The binder covers a patch of acylphosphatase made of a glycine-containing loop, the adjoining helix with its arginine and aromatic side chains, and neighbouring loops that carry prolines.

Target sequence: MRVARRFLISGRVQGVGFRYFAEAAAAREGLHGWVRNLPDGRVEAAAEGEAEAIERFERAIRHGPPGARVDAVDVDDTVPSGQDTGFTVT

The starting design, a helical minibinder of 92 residues: NELSKEERSQFALDLMDKVMQIIFYKGENEEQKREYRKLIGKEFGKLAGISAEEVERKLEERDPETLSEILKRLSREKLEEFESFLEKIMSQ

All structures and binding effects here come from computation rather than measurement. Each candidate is compared with the template, the best design so far, and its substitutions carry forward only if it becomes the template. Residues belong to the binder unless marked as the target's.

## Candidate 1

What does Met16Asn/Asp17Tyr/Arg62Val do?

Result: Predicted affinity is far lower, with no reliable binding position. In the template, Asp17 on helix 1 hydrogen-bonds to the target's Gly15–Gly17 backbone and Asn37, and forms a salt bridge with target Arg19. A bulky, neutral tyrosine probably cannot replace it, though the other substitutions may contribute.

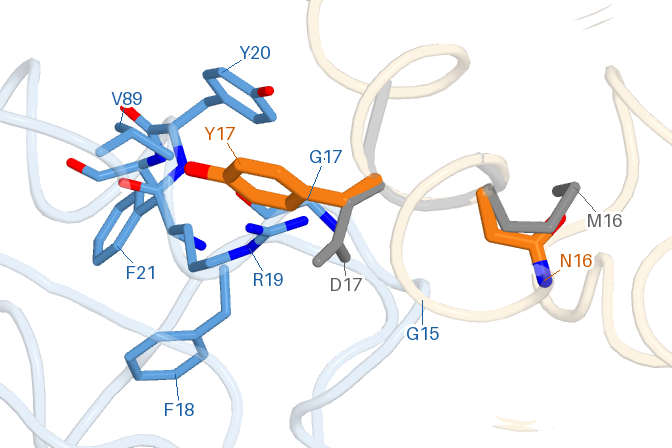
Asp17Tyr/Met16Asn overlaid on the template's pose near target Gly15, Arg19 and Tyr20, with old side chains gray, new ones orange and target residues blue. These views use one predicted model apiece and draw its polar contacts as dashes; the discussion ignores those that don't recur across predictions.

## Candidate 2

How does Asp14Leu/Tyr25Arg/Glu65Arg fare?

Result: It has much lower predicted affinity and cannot be placed confidently. Leucine cannot keep Asp14's salt bridge to target Arg19, and position 65, formerly against target Arg12, turns positive. Both changes plausibly spoil the charge match.

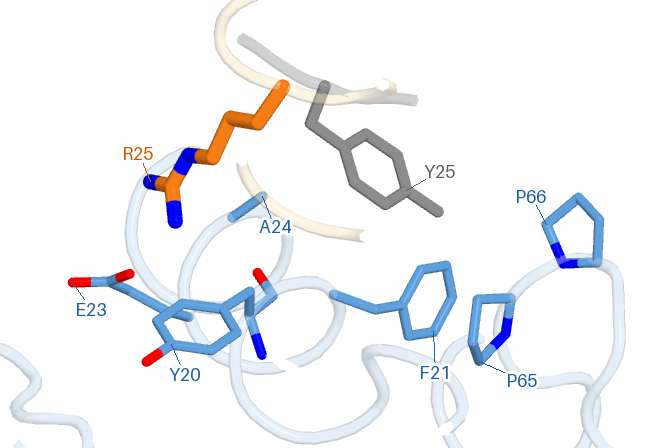
Tyr25Arg overlaid on the template's pose near target Phe21 and Pro65.

## Candidate 3

What follows from Leu13Ala/Met16Asn/Glu65Asp?

Result: Computed affinity is far lower, and the new contacts are uncertain. Leu13 originally rests against target Gln14 and Gly15, and Met16 against that same glycine. Smaller or more polar side chains may cover this loop poorly.

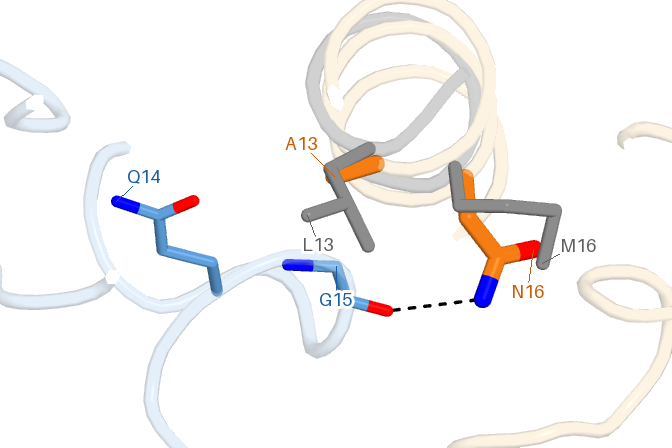
Leu13Ala/Met16Asn beside target Gln14 and Gly15.

## Candidate 4

And Leu13Val/Met16Leu/Met20Ala?

Result: Predicted affinity is about unchanged. Val13, Leu16 and Ala20 still meet target Gln14, Gly15 and Val16, respectively, although positions 13 and 20 lose their glycine contacts. Staying nonpolar may preserve enough of the fit.

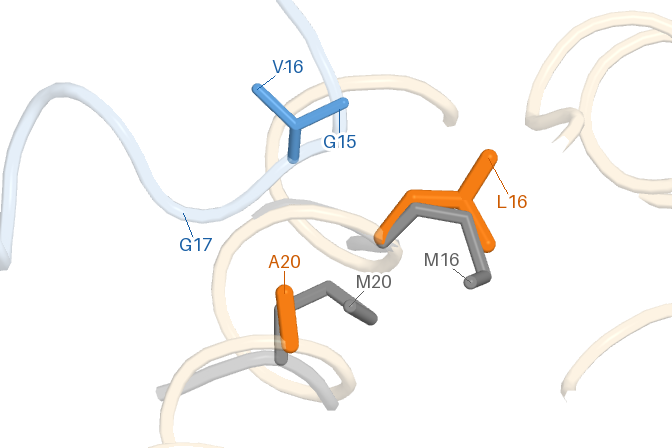
Met20Ala/Met16Leu along target Gly15, Val16 and Gly17.

## Candidate 5

Where does Gln10Lys/Asp14Ser/Tyr25Leu lead?

Result: To far lower predicted affinity, without a dependable pose. In the template, Gln10 touches target Pro39, and Tyr25 grazes target Phe21 and Pro65. Those contacts may matter, but removing Asp14's charge beside target Arg19 is again a suspect.

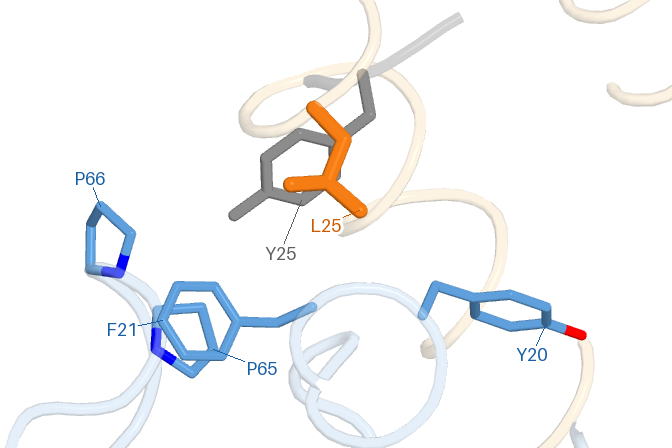
Tyr25Leu near target Tyr20, Phe21 and Pro65.

## Candidate 6

What happens with Leu13Gly/Lys18Leu/Arg62Gly?

Result: Modelled affinity is much lower, and the placement is unresolved. Glycine removes the side chains that met target Gln14, Gly15 and Pro66, and may loosen helix 1. The effect of replacing Lys18, beside target Tyr20, cannot be separated out.

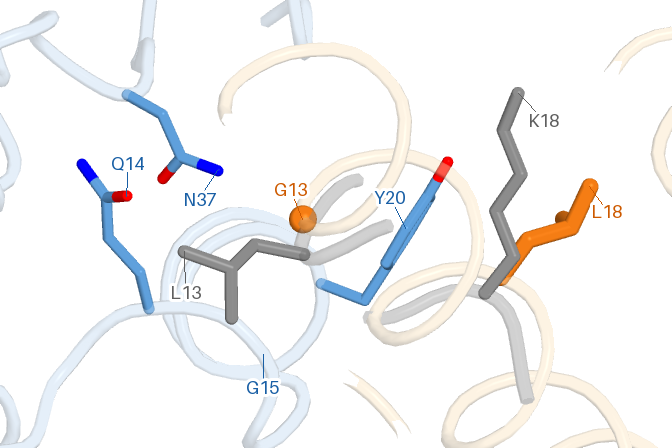
Leu13Gly/Lys18Leu with target Gln14, Gly15 and Tyr20.

## Candidate 7

Which way does Leu13Asn/Asp17Ala/Tyr25Ile move the prediction?

Result: Predicted affinity ends up far lower, with no trustworthy arrangement. Alanine lacks the carboxylate with which Asp17 engages the target's loop backbone and Arg19. That is a likely cause, though position 13 also turns polar.

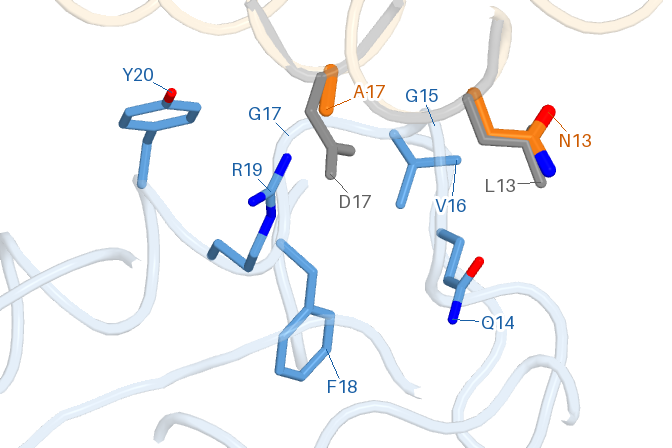
Asp17Ala/Leu13Asn overlaid on the template's pose along target Gln14 through Tyr20.

## Candidate 8

How does Leu13Ser/Arg62Lys/Glu65Arg compare?

Result: Its computed affinity is far lower, and its pose is in doubt. Serine may give up Leu13's cover of the target loop, while Arg65 could repel target Arg12.

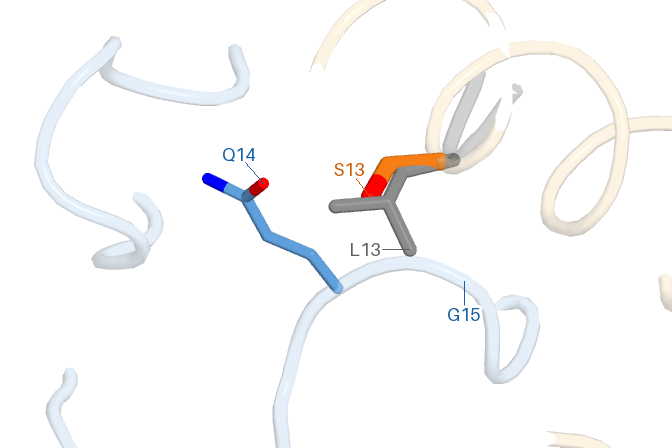
Leu13Ser beside target Gln14 and Gly15.

## Candidate 9

What should we expect of Leu13Pro/Glu28Lys/Thr66Ser?

Result: Predicted affinity is lower. Pro13 keeps the contact with target Gln14 but loses target Gly15, and proline may distort helix 1. Positions 28 and 66 make no lasting target contact before or after.

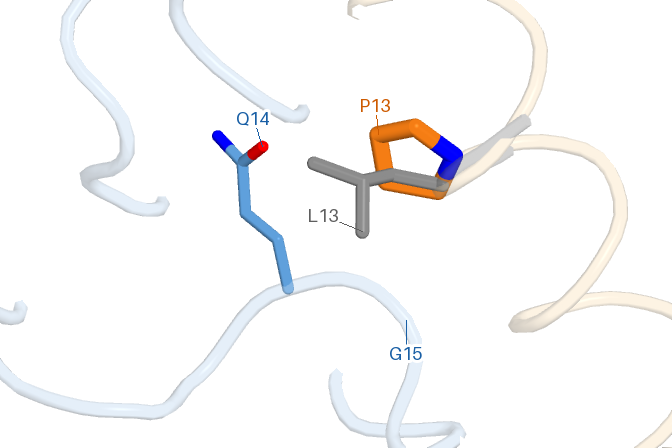
Leu13Pro next to target Gln14 and Gly15.

## Candidate 10

What about Lys18Met/Tyr25Arg/Met90Gln?

Result: This combination has lower predicted affinity. Contact with target Tyr20 fades at position 18 and is no longer steady at 90, while Arg25 only brushes target Tyr20 and Ala24. Thinner cover of that ring may be the cost.

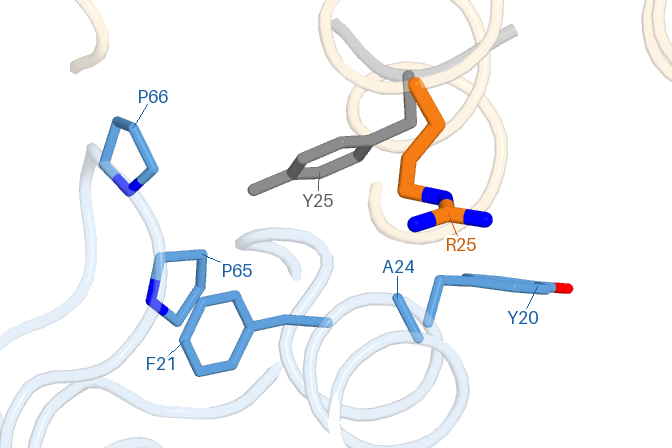
Tyr25Arg near target Tyr20, Phe21 and Ala24.

## Candidate 11

What comes of Asp14Arg/Met20Phe/Glu65Val?

Result: Expected affinity is far lower, and no clear binding mode emerges. Arg14 puts a positive charge where aspartate paired with target Arg19. Phenylalanine may also crowd target Val16 and Gly17, where the flexible Met20 fits.

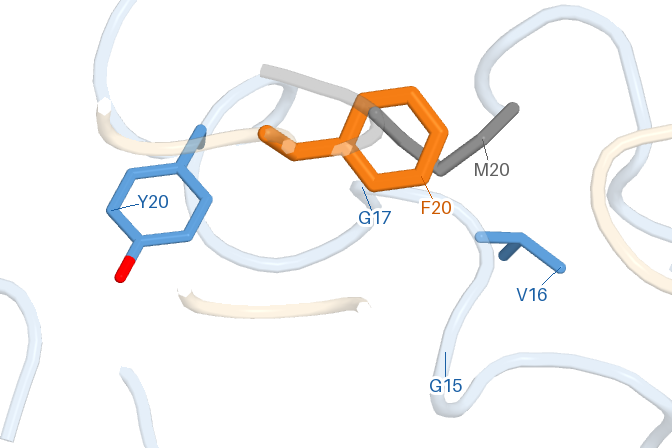
Met20Phe with target Val16, Gly17 and Tyr20.

## Candidate 12

How does the design respond to Gln21Leu/Pro64Asn/Lys72Gln?

Result: Predicted affinity stays roughly level. Leu21 keeps the contact with target Tyr20, and position 72 stays off the interface. Asn64 and Arg62 gain hydrogen bonds to the backbone of target Gly15 and Pro66, respectively, but Met90 leaves target Tyr20, perhaps offsetting them.

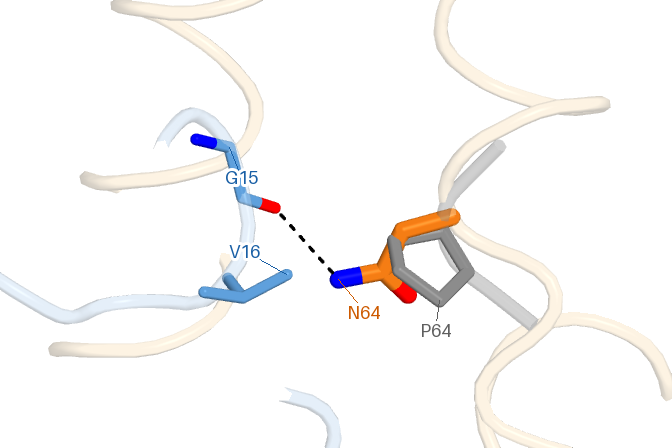
Pro64Asn beside target Gly15 and Val16.

## Candidate 13

What is the effect of Gln21Lys/Arg62Leu/Thr66Ser?

Result: Predicted affinity is far higher, and this candidate becomes the template. Lys21 still meets target Tyr20, the loop residue Leu62 still meets target Pro66, Ser66 has no steady partner, and Met90 loses target Tyr20. These contacts do not explain the gain. Leucine may suit the nonpolar proline ring better than arginine does, but it is never tested alone.

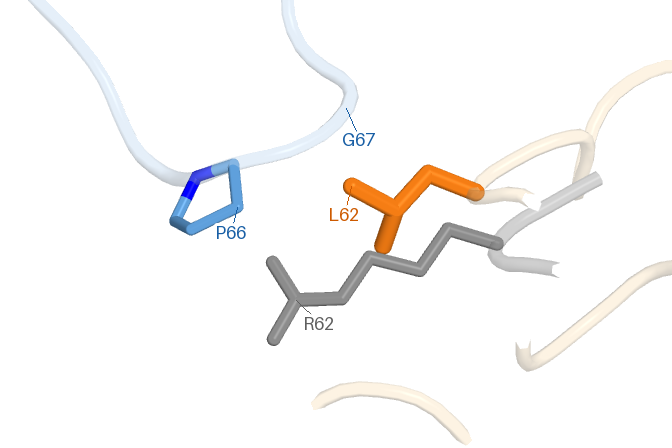
Arg62Leu beside target Pro66 and Gly67.

## Candidate 14

Where does Phe24Ile/Tyr25Arg/Pro64Leu take this template?

Result: Modelled affinity is much lower. Arg25 gains a salt bridge with target Glu23, and Leu64 rests against target Val16. However, Phe24's contact with target Pro66 and Tyr25's with target Phe21 disappear, suggesting that the aromatic packing is worth more.

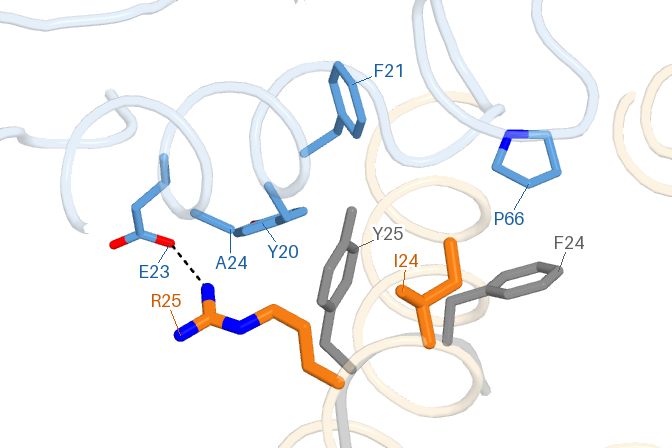
Tyr25Arg/Phe24Ile near target Phe21, Glu23 and Pro66.

## Candidate 15

How does Asp17His/Met20Tyr/Lys21Tyr turn out?

Result: Far lower affinity is predicted, with no convincing placement. Histidine lacks Asp17's negative charge, which probably suits the target's backbone amides and Arg19. The tyrosines also add bulk at positions that faced target Val16 and Tyr20.

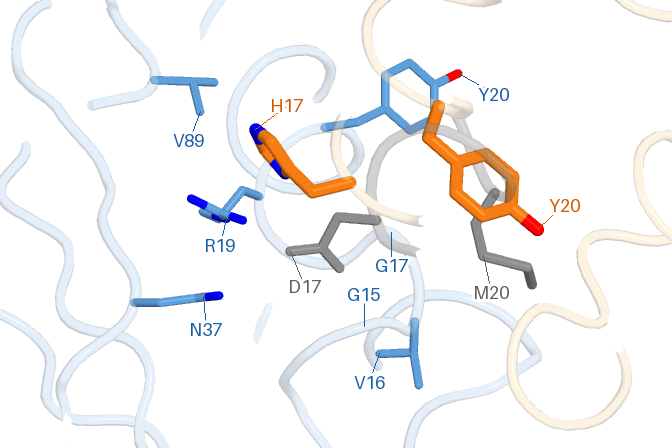
Asp17His/Met20Tyr with target Val16, Arg19 and Asn37.

## Candidate 16

What does Glu28Lys/Ile50Val/Pro64Asn bring?

Result: Predicted affinity is higher, making this the template. Where Pro64 on helix 4 only skimmed the target loop, Asn64 hydrogen-bonds to the backbone of target Gly15, and Met20 regains target Gly17. Loop positions 28 and 50 have no stable target contact. The new bond plausibly helps, although candidate 12 has it without a net gain.

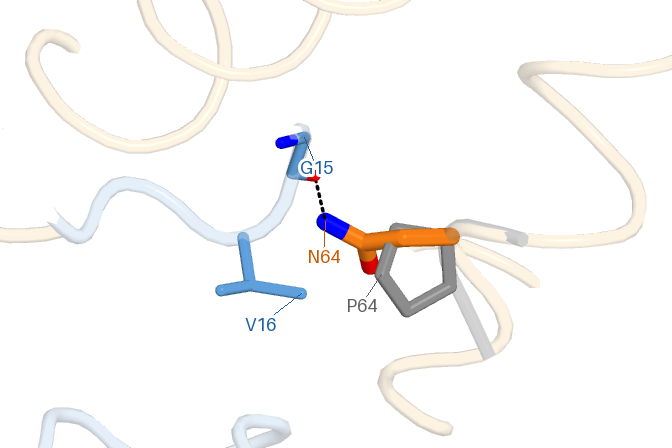
Pro64Asn next to target Gly15 and Val16.

## Candidate 17

What happens with Gln10Ile/Met16His/Asn64Phe?

Result: Computed affinity is far lower. Position 10 loses target Pro39, and Phe64 trades the hydrogen bond for contact with target Val16 and Gly67. His16 now bonds to the backbone of target Gly15, apparently without making up the difference.

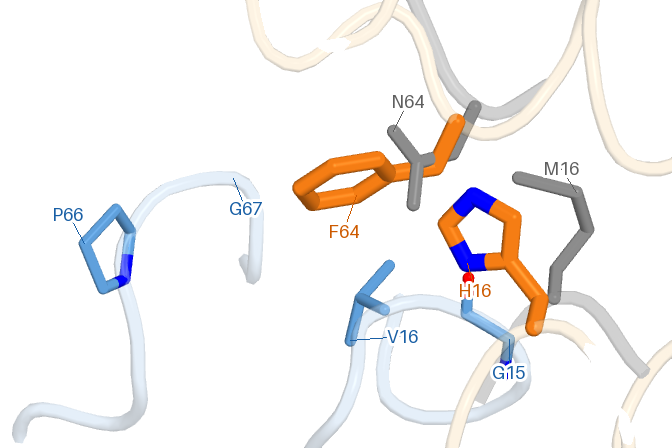
Asn64Phe/Met16His near target Gly15, Val16 and Gly67.

## What the target wants

The best design is candidate 16, which carries Gln21Lys/Glu28Lys/Ile50Val/Arg62Leu/Pro64Asn/Thr66Ser. Its predicted affinity is far higher than the starting design's, and its interface is modelled with confidence.

Final sequence: NELSKEERSQFALDLMDKVMKIIFYKGKNEEQKREYRKLIGKEFGKLAGVSAEEVERKLEELDNESLSEILKRLSREKLEEFESFLEKIMSQ

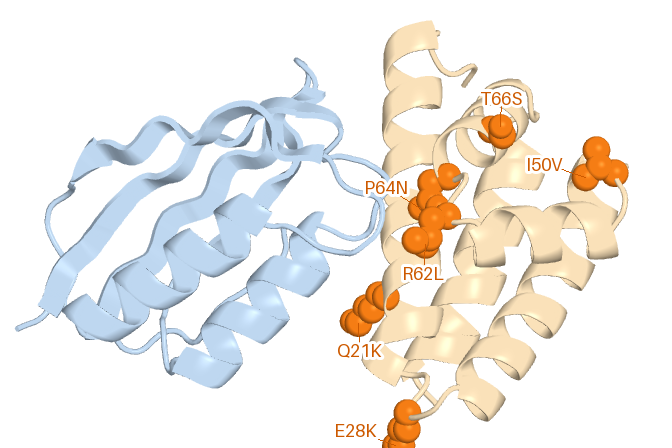
The final complex, with the target pale blue, the binder pale orange and side chains that differ from the start as orange spheres.

The predictions favor an acidic centre on helix 1: Asp17 against the target's Gly15–Gly17 backbone, Asn37 and Arg19, with Asp14 pairing with that same arginine. Around it, they favor nonpolar side chains at 13, 16 and 20 over the target loop, with some freedom in size. Farther out, the preferred combination has Gln10 at target Pro39, Lys21 at target Tyr20, aromatics at 24 and 25, Leu62 at target Pro66 and Gly67, and Asn64 bonding to target Gly15.

Because substitutions always come in groups, each preference is an inference. With that caution, the predictions argue against replacing either aspartate, or placing polar or helix-breaking residues at 13, polar ones at 16, aromatics at 20, large nonpolar ones at 64, or arginine at 25 or 65.